# Remodelling a nanobody against a bacterial SCP2 domain-containing protein

The target, an SCP2 domain-containing protein from Bacteria: MRGRPSGAGALRRRPDGKNKKEAGMPTVKETFEAMAGRFRADKAAGTNATIQYDVSGDGGGTWHAVIKDGACTVSAGAATNPNLTLQIAGQDWLDMLSGKQSGQMLFMSGKLKIKGDMGLAMKLGSLFQM

The starting binder, a nanobody (VHH): QVKLEESGGGLVQAGRSLRLSCAASEHLSSFIMMGWFRQAPGKERESVAVIIIDTDSTSYADSVKGRFTISRDNAKKTLYLQMNSLKPEDTAVYYCAAARDMWKPSTSWGQGTQVTVSS

This is the structural model for those sequences.
Amino acid sequence: MRGRPSGAGALRRRPDGKNKKEAGMPTVKETFEAMAGRFRADKAAGTNATIQYDVSGDGGGTWHAVIKDGACTVSAGAATNPNLTLQIAGQDWLDMLSGKQSGQMLFMSGKLKIKGDMGLAMKLGSLFQM
Amino acid sequence: QVKLEESGGGLVQAGRSLRLSCAASEHLSSFIMMGWFRQAPGKERESVAVIIIDTDSTSYADSVKGRFTISRDNAKKTLYLQMNSLKPEDTAVYYCAAARDMWKPSTSWGQGTQVTVSS
């Protein structure tokens, strides 16, 4: 029986780029790819800010969102001087977005850490409609 | 839905003090953060001061550090802003805000109280 690298001989087991956990559940990366499309420009009047997301664990990484002139762009990688940084494990991030876990409970238990502009943090939930 | 009612605004000479109050319709422990924001004519609303309810940790805008103090009284369900050494540039409508969460729309806003600082 030959051992083969998954991409060359597998009749067909294809990881979805990073071992998706369940059918229909997005990966962390996919949630950031969708984030700009959920931006509420009508709730962002006067907001010019950069938000960094440090997501730990498998499937994690760093992303940042730039909000300027009523528009939002989301990119992989760290920002130079973000106004706000959120730090969270990847599974907790997915659980928060899906409603399996509340952002309030994650913050109070120390699983969601927030650094920087707390006033921006108070508005964050209205800036992106999930 | 929580109701927030600001009071204590008014006209005051530069260099003097005012204390703003925000009465909440429920216990403050139901929020993770509360804060004061302000909006001057022709400007966007900006953060002034925020308090983390569990820890009393506070955060201030650079423009008000050392002059303004956020505090609260749980028994009275009230958030305060002590504003000392007021300047004409502090003239704005001041809003109380309370948040239960940061990921979904959970922040409630008061109707605002006008503060006018004259030379």

Both chains are numbered sequentially from the first residue shown, so the nanobody numbers do not follow an antibody scheme.

SCP2 domains are best known for binding lipids in a hydrophobic cavity. The site on this target is rich in greasy side chains: Trp93, Met96, Phe107, Met108, Leu112, Ile114, Met118, Ala121, Met122 and Met130. Among them lie polar opportunities, notably Gln104 and the exposed backbone of Gly103, Met122 and Gly125.

In the starting model, the binder's CDR1 places Ile32 and Met33 on this surface, and CDR2 adds Val50, Ile52 and Ser59. CDR3 does the most varied work: Asp101 hydrogen-bonds to the backbone of the target's Gly103, Met102 pairs backbone to backbone with Gly125, Trp103 lies against Trp93, Met96 and Met130, and Thr107 bonds to the backbone of Met122. Framework residues Phe37 and Glu44 also make contact.

Structures and outcomes alike are computed, and no binding has been measured. Each trial is compared with the reference, meaning the best-scoring design up to that point.

## Trial 1: p.Asp101Arg/p.Pro105Val

Both mutations fall in CDR3. In the reference, Asp101 hydrogen-bonds to the backbone of the target's Gly103, and Pro105 rests on Gly125. The pair is predicted to be severely damaging, so the reference stays. The model gives no reliable placement for either new residue. One likely problem is Arg101, which swaps a negative charge for a larger, positive side chain, though Val105 may contribute.

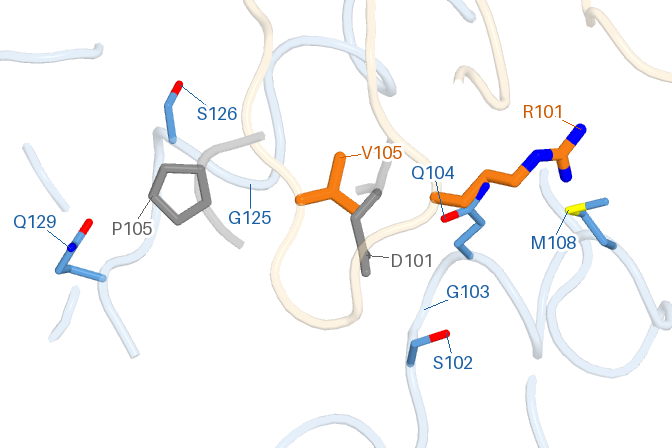
Close-up of p.Asp101Arg/p.Pro105Val laid onto the earlier design's pose, with the old side chains gray, the new ones orange and the target's residues, including Gly103 and Gly125, blue. Throughout, dashed lines are the polar contacts of just the one model drawn; the text goes by what most predictions agree on, which may be fewer bonds.

## Trial 2: p.Ile32Pro/p.Val50Leu

Ile32, in CDR1, touches the target's Gln104, Phe107 and Met108; Val50, in CDR2, touches Met118 and Met122. The double mutant is inferior by the score, and the reference is kept. The binder adopts a different pose, in which Pro32 has no lasting contact and Leu50 meets Gln104 instead of the methionines. Proline's rigidity may disturb CDR1, but the two mutations cannot be separated.

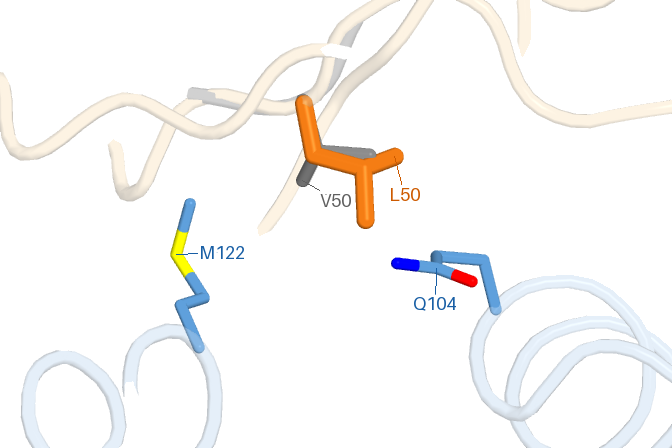
Close-up of p.Val50Leu near the target's Gln104 and Met122, with the old binder laid onto the new pose.

## Trial 3: p.Asp54Ser/p.Met102Leu

Asp54, in CDR2, only grazes the target's Met108. Met102, in CDR3, covers Leu112, Ile114 and Ala121 while its backbone pairs with Gly125. This variant scores above the reference and replaces it. Ser54 now sits firmly against Met108, and Leu102 keeps the Gly125 pairing along with Ile114 and Ala121. Trp103 gains the target's Met35, while Ile32 loses Met108. Removing a charge beside a greasy methionine plausibly helps, but the share owed to Leu102 is unknown.

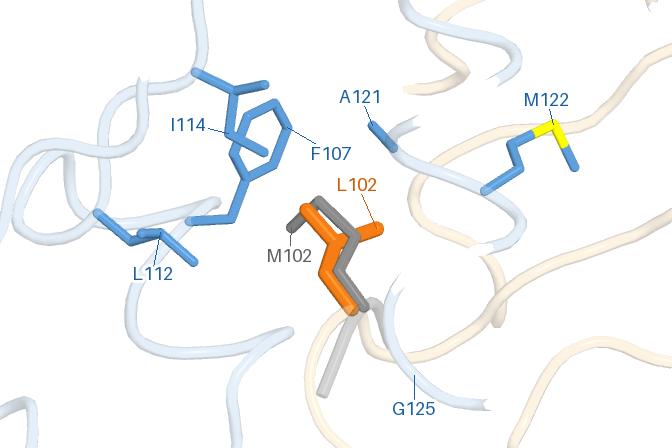
Close-up of p.Met102Leu among the target's Leu112, Ile114, Ala121 and Gly125.

## Trial 4: p.Gly35Glu/p.Ile52Val

Gly35, in CDR1, lies at the edge of contact with the target's Met122, and Ile52, in CDR2, presses on Phe107. Together the mutations score far below the reference, which remains in place. Neither new residue has a trustworthy position in the model. Glu35 is the more drastic change, since it brings bulk and negative charge to a spot that had no side chain, near a hydrophobic methionine.

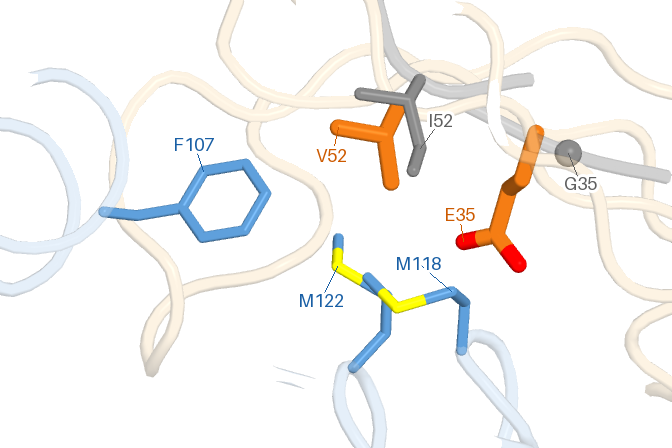
Close-up of p.Gly35Glu/p.Ile52Val near the target's Phe107, Met118 and Met122.

## Trial 5: p.Ala97Met/p.Pro105Ile

Ala97, at the start of CDR3, lightly touches the target's Met122, while Pro105 sits on Gly125. The combination is predicted to be highly damaging and is not carried forward. Again the model settles on no dependable pose. Both replacements are larger than the originals, so crowding is a reasonable suspicion, but the contacts cannot confirm it or say which mutation matters more.

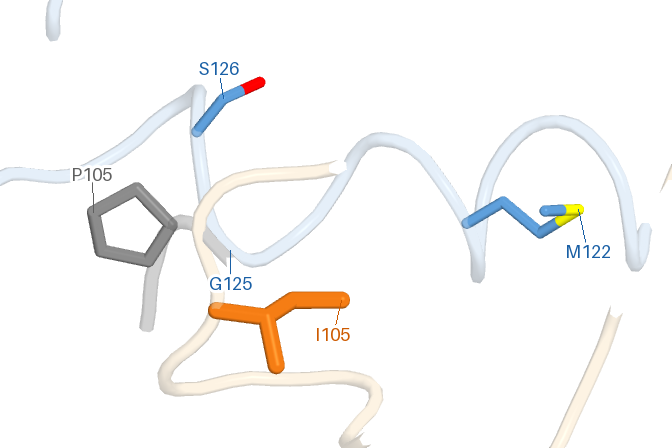
Close-up of p.Pro105Ile laid onto the earlier design's pose, near the target's Met122, Gly125 and Ser126.

## Trial 6: p.Ile32Phe/p.Ser54Asn

Ile32 contacts the target's Gln104 and Phe107, and Ser54 contacts Met108. The double mutant is superior by the score and becomes the reference. Phe32 holds both earlier partners and adds Ile114; Asn54 stays on Met108. Nearby, Thr55 also reaches Met108, and Asp101 gains Ser102 and a hydrogen bond to the backbone of Gln104. Some contacts disappear, including the backbone hydrogen bond from Ser30 to Gln104. The wider reach of a bulky aromatic at 32 may help, though Asn54 arrived with it.

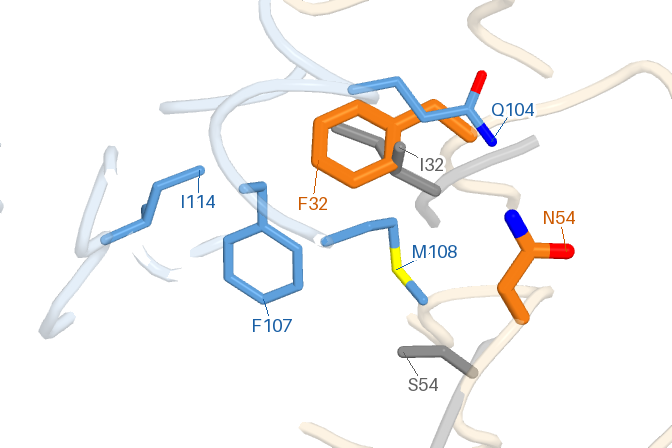
Close-up of p.Ile32Phe/p.Ser54Asn, with the target's Gln104, Phe107, Met108 and Ile114.

## Trial 7: p.Leu102Val/p.Lys104Ser

In this reference, Leu102 touches the target's Met96, Ala121 and Leu124, and Lys104 both contacts Met130 and hydrogen-bonds to its backbone. The change is predicted to be tolerated: the score hardly moves, and the reference is retained. Val102 turns to Gly103 and Leu112, while Ser104 makes no lasting contact. Valine is still hydrophobic, which may be enough here, and the lost lysine contact carries no visible net penalty.

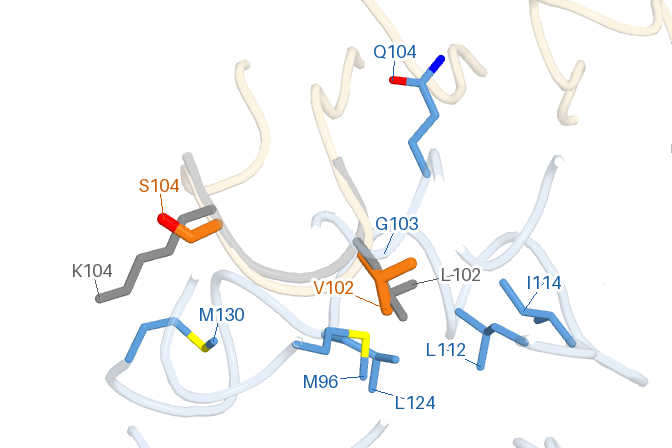
Close-up of p.Leu102Val/p.Lys104Ser, with target residues including Met96, Gly103, Leu112 and Met130.

## Trial 8: p.Leu102Lys/p.Ser106Asn

Leu102 again starts from the target's Met96, Ala121 and Leu124; Ser106, also in CDR3, just reaches Ser126. This variant scores below the reference and is dropped. The pose is different, with Lys102 now beside the target's Ser102 and hydrogen-bonded to it through the lysine's backbone, and Asn106 at the margin of Gln104. A positive charge probably suits the original greasy environment poorly, although Asn106 may share the blame.

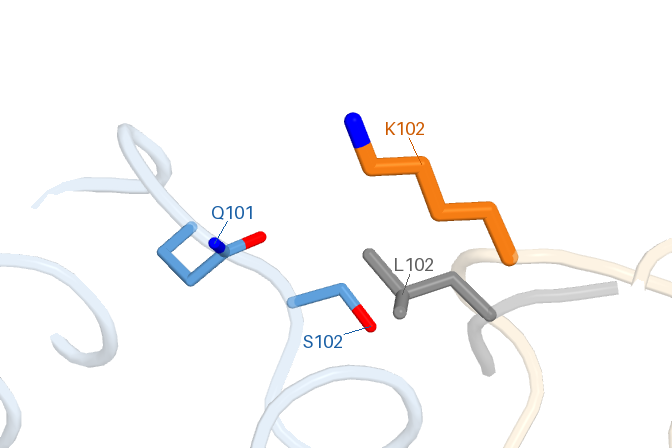
Close-up of p.Leu102Lys near the target's Gln101 and Ser102, with the old binder laid onto the new pose.

## Trial 9: p.Ser59Trp/p.Arg100Lys

Ser59, in CDR2, rests on the target's Met118, and Arg100, in CDR3, comes only marginally close to Gln104. The pair proves far inferior by the score, leaving the reference unchanged. The binder shifts: Trp59 lands on Ser102, Lys100 has no stable partner, and Phe32, Met33 and Val50 each lose a hydrophobic contact. The great increase in size at position 59 is the likelier cause, since arginine to lysine preserves the charge.

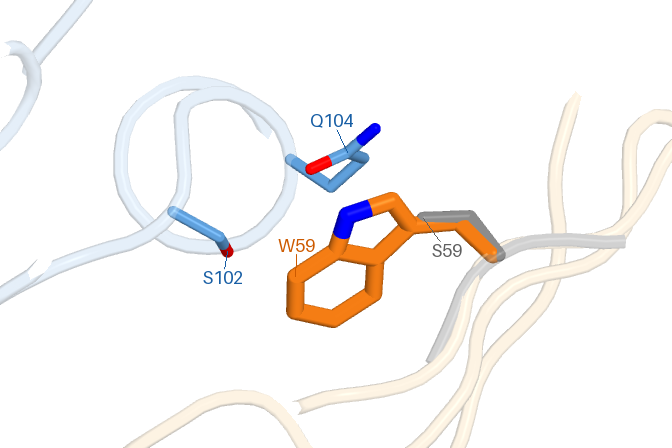
Close-up of p.Ser59Trp near the target's Ser102 and Gln104, with the old binder laid onto the new pose.

## Trial 10: p.Phe31Leu/p.Ile52Val

Phe31, in CDR1, brushes the target's Gln104, and Ile52 covers Phe107 and Met118. The outcome is neutral, with a score level with the reference, which stays. Leu31 is as peripheral as Phe31 was, and Val52 keeps Phe107 but gives up Met118. Both replacements remain hydrophobic, which fits the small effect. It also makes Val52 a less likely culprit in Trial 4, although the background has changed since then.

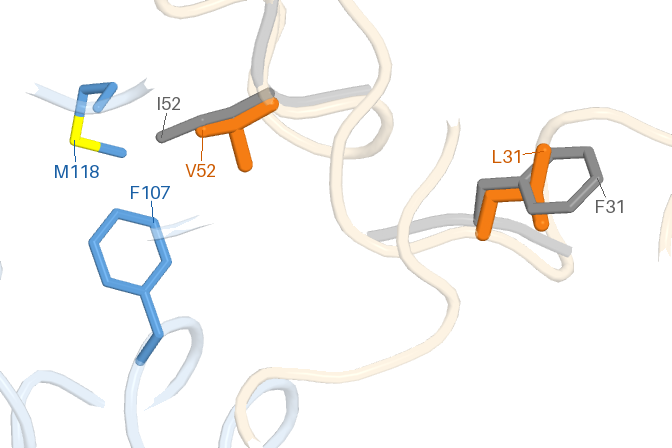
Close-up of p.Phe31Leu/p.Ile52Val by the target's Phe107 and Met118.

## Trial 11: p.Phe32Ile/p.Trp103Tyr

Phe32 touches the target's Gln104, Phe107 and Ile114. Trp103 lies against Trp93, Met96, Leu97 and Met130. The double mutant scores above the reference and takes its place. Ile32 holds Gln104 and Phe107 and meets Gly103. Tyr103 hydrogen-bonds to the target's Tyr53 and contacts Trp93, Leu97, Leu124, Phe128 and Met130. Elsewhere, Ser29 gains a backbone hydrogen bond to Gln104, while Asn54 and Thr55 leave Met108. Tyrosine combines an aromatic ring with a polar group, which plausibly suits this mixed pocket, but Ile32 changed at the same time.

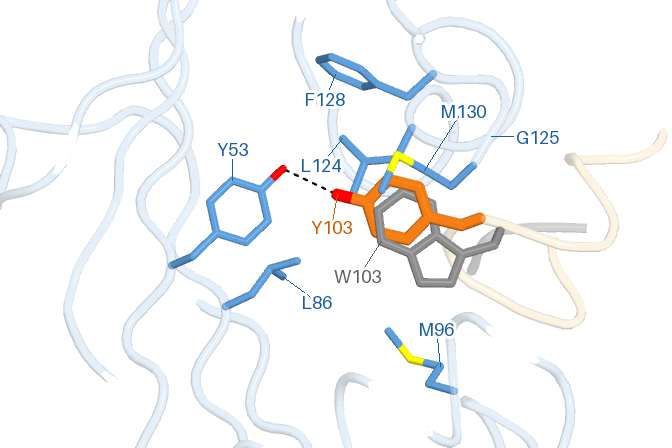
Close-up of p.Trp103Tyr, with target residues including Tyr53, Leu124, Phe128 and Met130.

## Trial 12: p.Leu102Met/p.Tyr103Trp

Leu102 now covers the target's Leu86, Leu112 and Ile114 and pairs backbone to backbone with Gly125. Tyr103 has the Tyr53 hydrogen bond and its surrounding hydrophobic contacts. The variant is predicted to be strongly damaging, and the reference holds. Met102 keeps the Gly125 pairing, but Trp103 sits on Leu86, Trp93 and Met96 without the bond to Tyr53. That loss may matter; so may the disappearance of hydrogen bonds from Ser29 and Lys104.

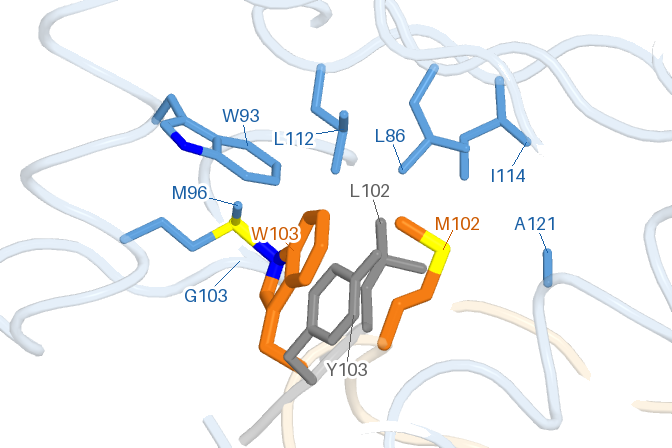
Close-up of p.Leu102Met/p.Tyr103Trp among target residues including Leu86, Trp93, Met96 and Ile114.

## Trial 13: p.Asn54Val/p.Tyr103Ile

Asn54 sits on the target's Phe107; Tyr103 bonds to Tyr53 and fills the pocket around it. The pair scores far below the reference and is set aside. Ile103 still finds Trp93, Met96, Leu97 and Met130, but it cannot replace the side-chain hydrogen bond, and Val54 barely reaches Phe107. Hydrophobic contact alone therefore seems insufficient at 103, with the caveat that Val54 may add to the damage.

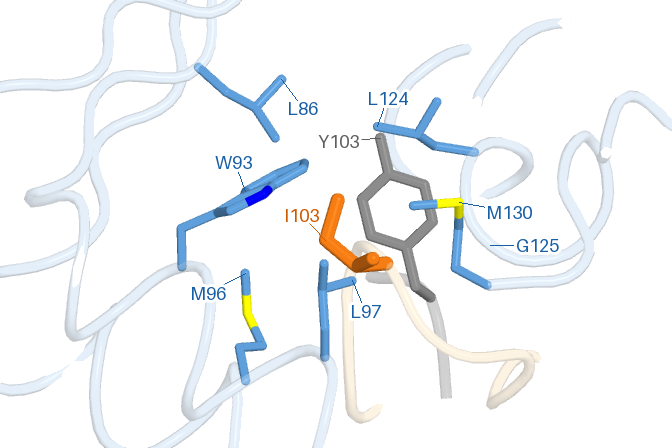
Close-up of p.Tyr103Ile, with target residues including Trp93, Met96, Leu97 and Met130.

## Trial 14: p.Ser29Asn/p.Leu102Phe

Ser29, in CDR1, hydrogen-bonds to the target's Gln104 through its backbone. Leu102 occupies the patch of Leu86, Leu112 and Ile114 and pairs with Gly125. By the score the double mutant is far inferior, so the reference persists. The pose shifts, Asn29 has no steady partner, and Phe102 touches Gly103, Leu112 and Ile114 but loses the Gly125 pairing. Phenylalanine's extra size may be too much for this spot, yet Asn29 could also be involved.

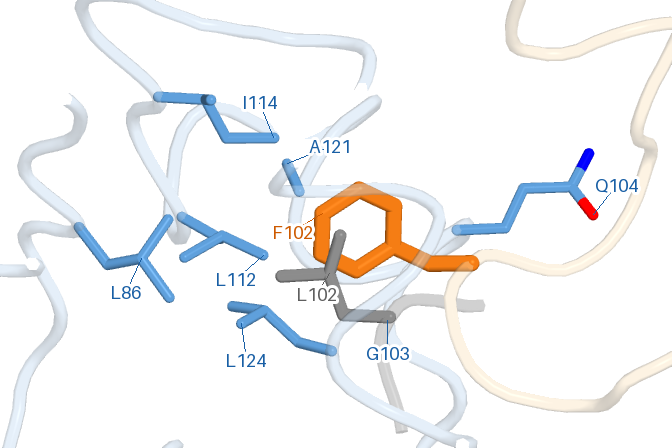
Close-up of p.Leu102Phe, with target residues including Leu86, Gly103, Leu112 and Ile114.

## Trial 15: p.Ile32Met/p.Tyr103Lys

Ile32 contacts the target's Gly103, Gln104 and Phe107, and Tyr103 makes the Tyr53 bond within its hydrophobic surroundings. These mutations are predicted to be profoundly damaging, and the reference is unchanged. The binder takes up another pose, where Met32 and Lys103 are left with marginal contact to Phe107 and Ile114 respectively. Putting a charge in place of an aromatic ring is the plainest explanation, although Met32 is not cleared.

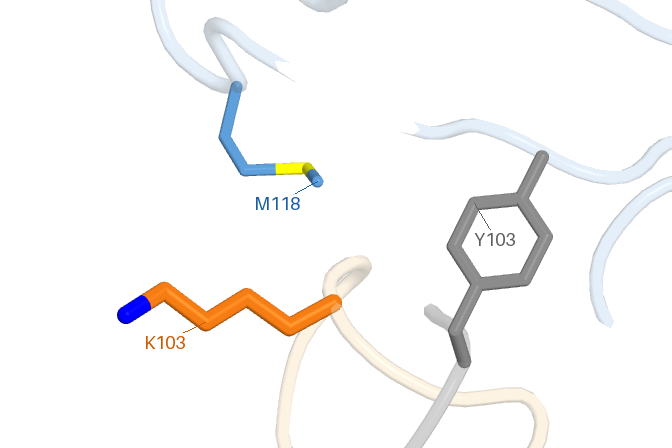
Close-up of p.Tyr103Lys near the target's Met118, with the old binder laid onto the new pose.

## Trial 16: p.Leu102Ile/p.Tyr103Asp

Leu102 and Tyr103 begin with the same partners as before: the Leu86, Leu112 and Ile114 patch with Gly125 for one, and the Tyr53 pocket for the other. The result falls far below the reference, which is kept. In a different pose, Ile102 meets Met118 and Asp103 skirts Ile114, Lys115 and Gly116. Asp103 is small and negatively charged, a poor match for an aromatic pocket, while the effect of Ile102 alone remains unknown.

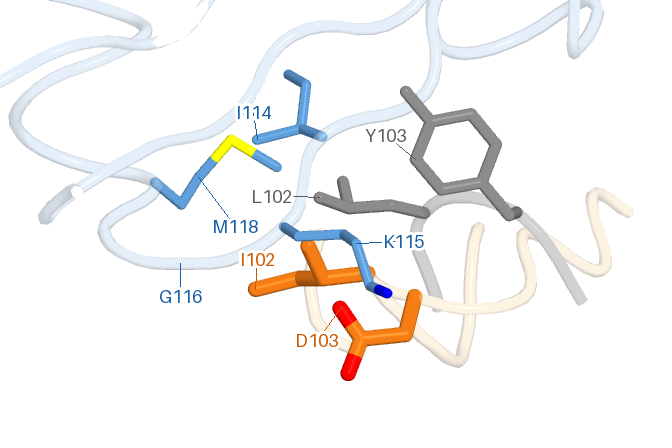
Close-up of p.Leu102Ile/p.Tyr103Asp near the target's Ile114, Lys115, Gly116 and Met118, with the old binder laid onto the new pose.

## Trial 17: p.Asp101Ala/p.Tyr103Trp

Asp101 hydrogen-bonds to the backbone of the target's Gly103, and Tyr103 to Tyr53. Changing both is predicted to be very damaging, and the reference survives. Ala101 has no lasting contact, and Trp103 rests on Met96 and Gly103. Alanine cannot make the aspartate's side-chain hydrogen bond, so two polar links vanish together, and their separate costs cannot be told apart.

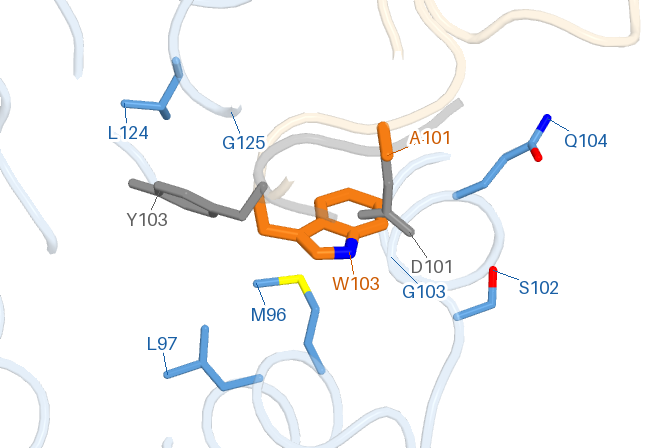
Close-up of p.Asp101Ala/p.Tyr103Trp, with target residues including Met96, Gly103 and Gln104.

## Trial 18: p.Ile32Leu/p.Leu102Pro

Ile32 touches the target's Gly103, Gln104 and Phe107, while Leu102 holds its hydrophobic patch and the Gly125 pairing. The double mutant is far inferior by the score and is not adopted. Leu32 moves to Met118, Pro102 scarcely meets that same residue, and the pairing with Gly125 is gone. Proline is poorly suited to backbone hydrogen bonding, a likely factor here, though Leu32 changes contacts too.

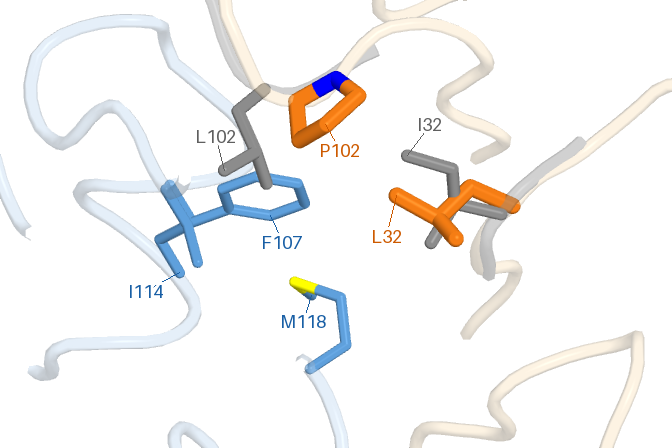
Close-up of p.Ile32Leu/p.Leu102Pro near the target's Phe107, Ile114 and Met118, with the old binder laid onto the new pose.

## The final design

The best design overall is the one from Trial 11: QVKLEESGGGLVQAGRSLRLSCAASEHLSSFIMMGWFRQAPGKERESVAVIIINTDSTSYADSVKGRFTISRDNAKKTLYLQMNSLKPEDTAVYYCAAARDLYKPSTSWGQGTQVTVSS

It differs from the start by p.Asp54Asn/p.Met102Leu/p.Trp103Tyr, since position 32 went to phenylalanine and came back to isoleucine. It is predicted to be far superior to the starting binder, with a confidently modelled interface.

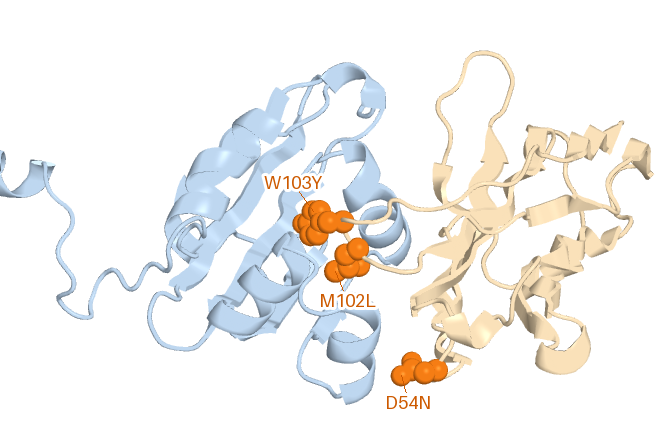
The whole final complex, with the target pale blue, the binder pale orange and the side chains that differ from the start shown as orange spheres.

## What this target wants from a binder

The predictions favor a CDR3 that mixes greasy and polar contacts. At 103, an aromatic side chain that can also hydrogen-bond looks best: tyrosine reaches the target's Tyr53 and the hydrophobic residues around it. Tryptophan served in earlier references, but it scored far lower when it replaced tyrosine alongside another mutation. Isoleucine, lysine and aspartate also appeared only in strongly damaging pairs.

Position 102 favors a medium-sized hydrophobic residue whose backbone can pair with Gly125. Leucine is the choice carried forward, and valine was tolerated in an earlier background. Lysine, phenylalanine, isoleucine and proline all came in losing pairs, so their individual costs are uncertain. Asp101 is worth keeping for its bond to the backbone of Gly103, as both the arginine and alanine variants scored far lower, each with a partner mutation.

In CDR1, position 32 favors isoleucine or phenylalanine against Gln104 and Phe107; proline, methionine and leucine appeared only in losing combinations. In CDR2, uncharged polar residues at 54 accompanied both gains there, whereas valine did not, and position 52 accepts isoleucine or valine. Met33, Phe37, Val50 and Thr107 support the modelled interface, but only Val50 was varied, so the others' importance is untested.

The predictions advise against added bulk at 59 and 97, bulk with charge at 35, and replacing Pro105 with valine or isoleucine. Each of these warnings comes from paired mutations and is best treated as a caution, not a rule.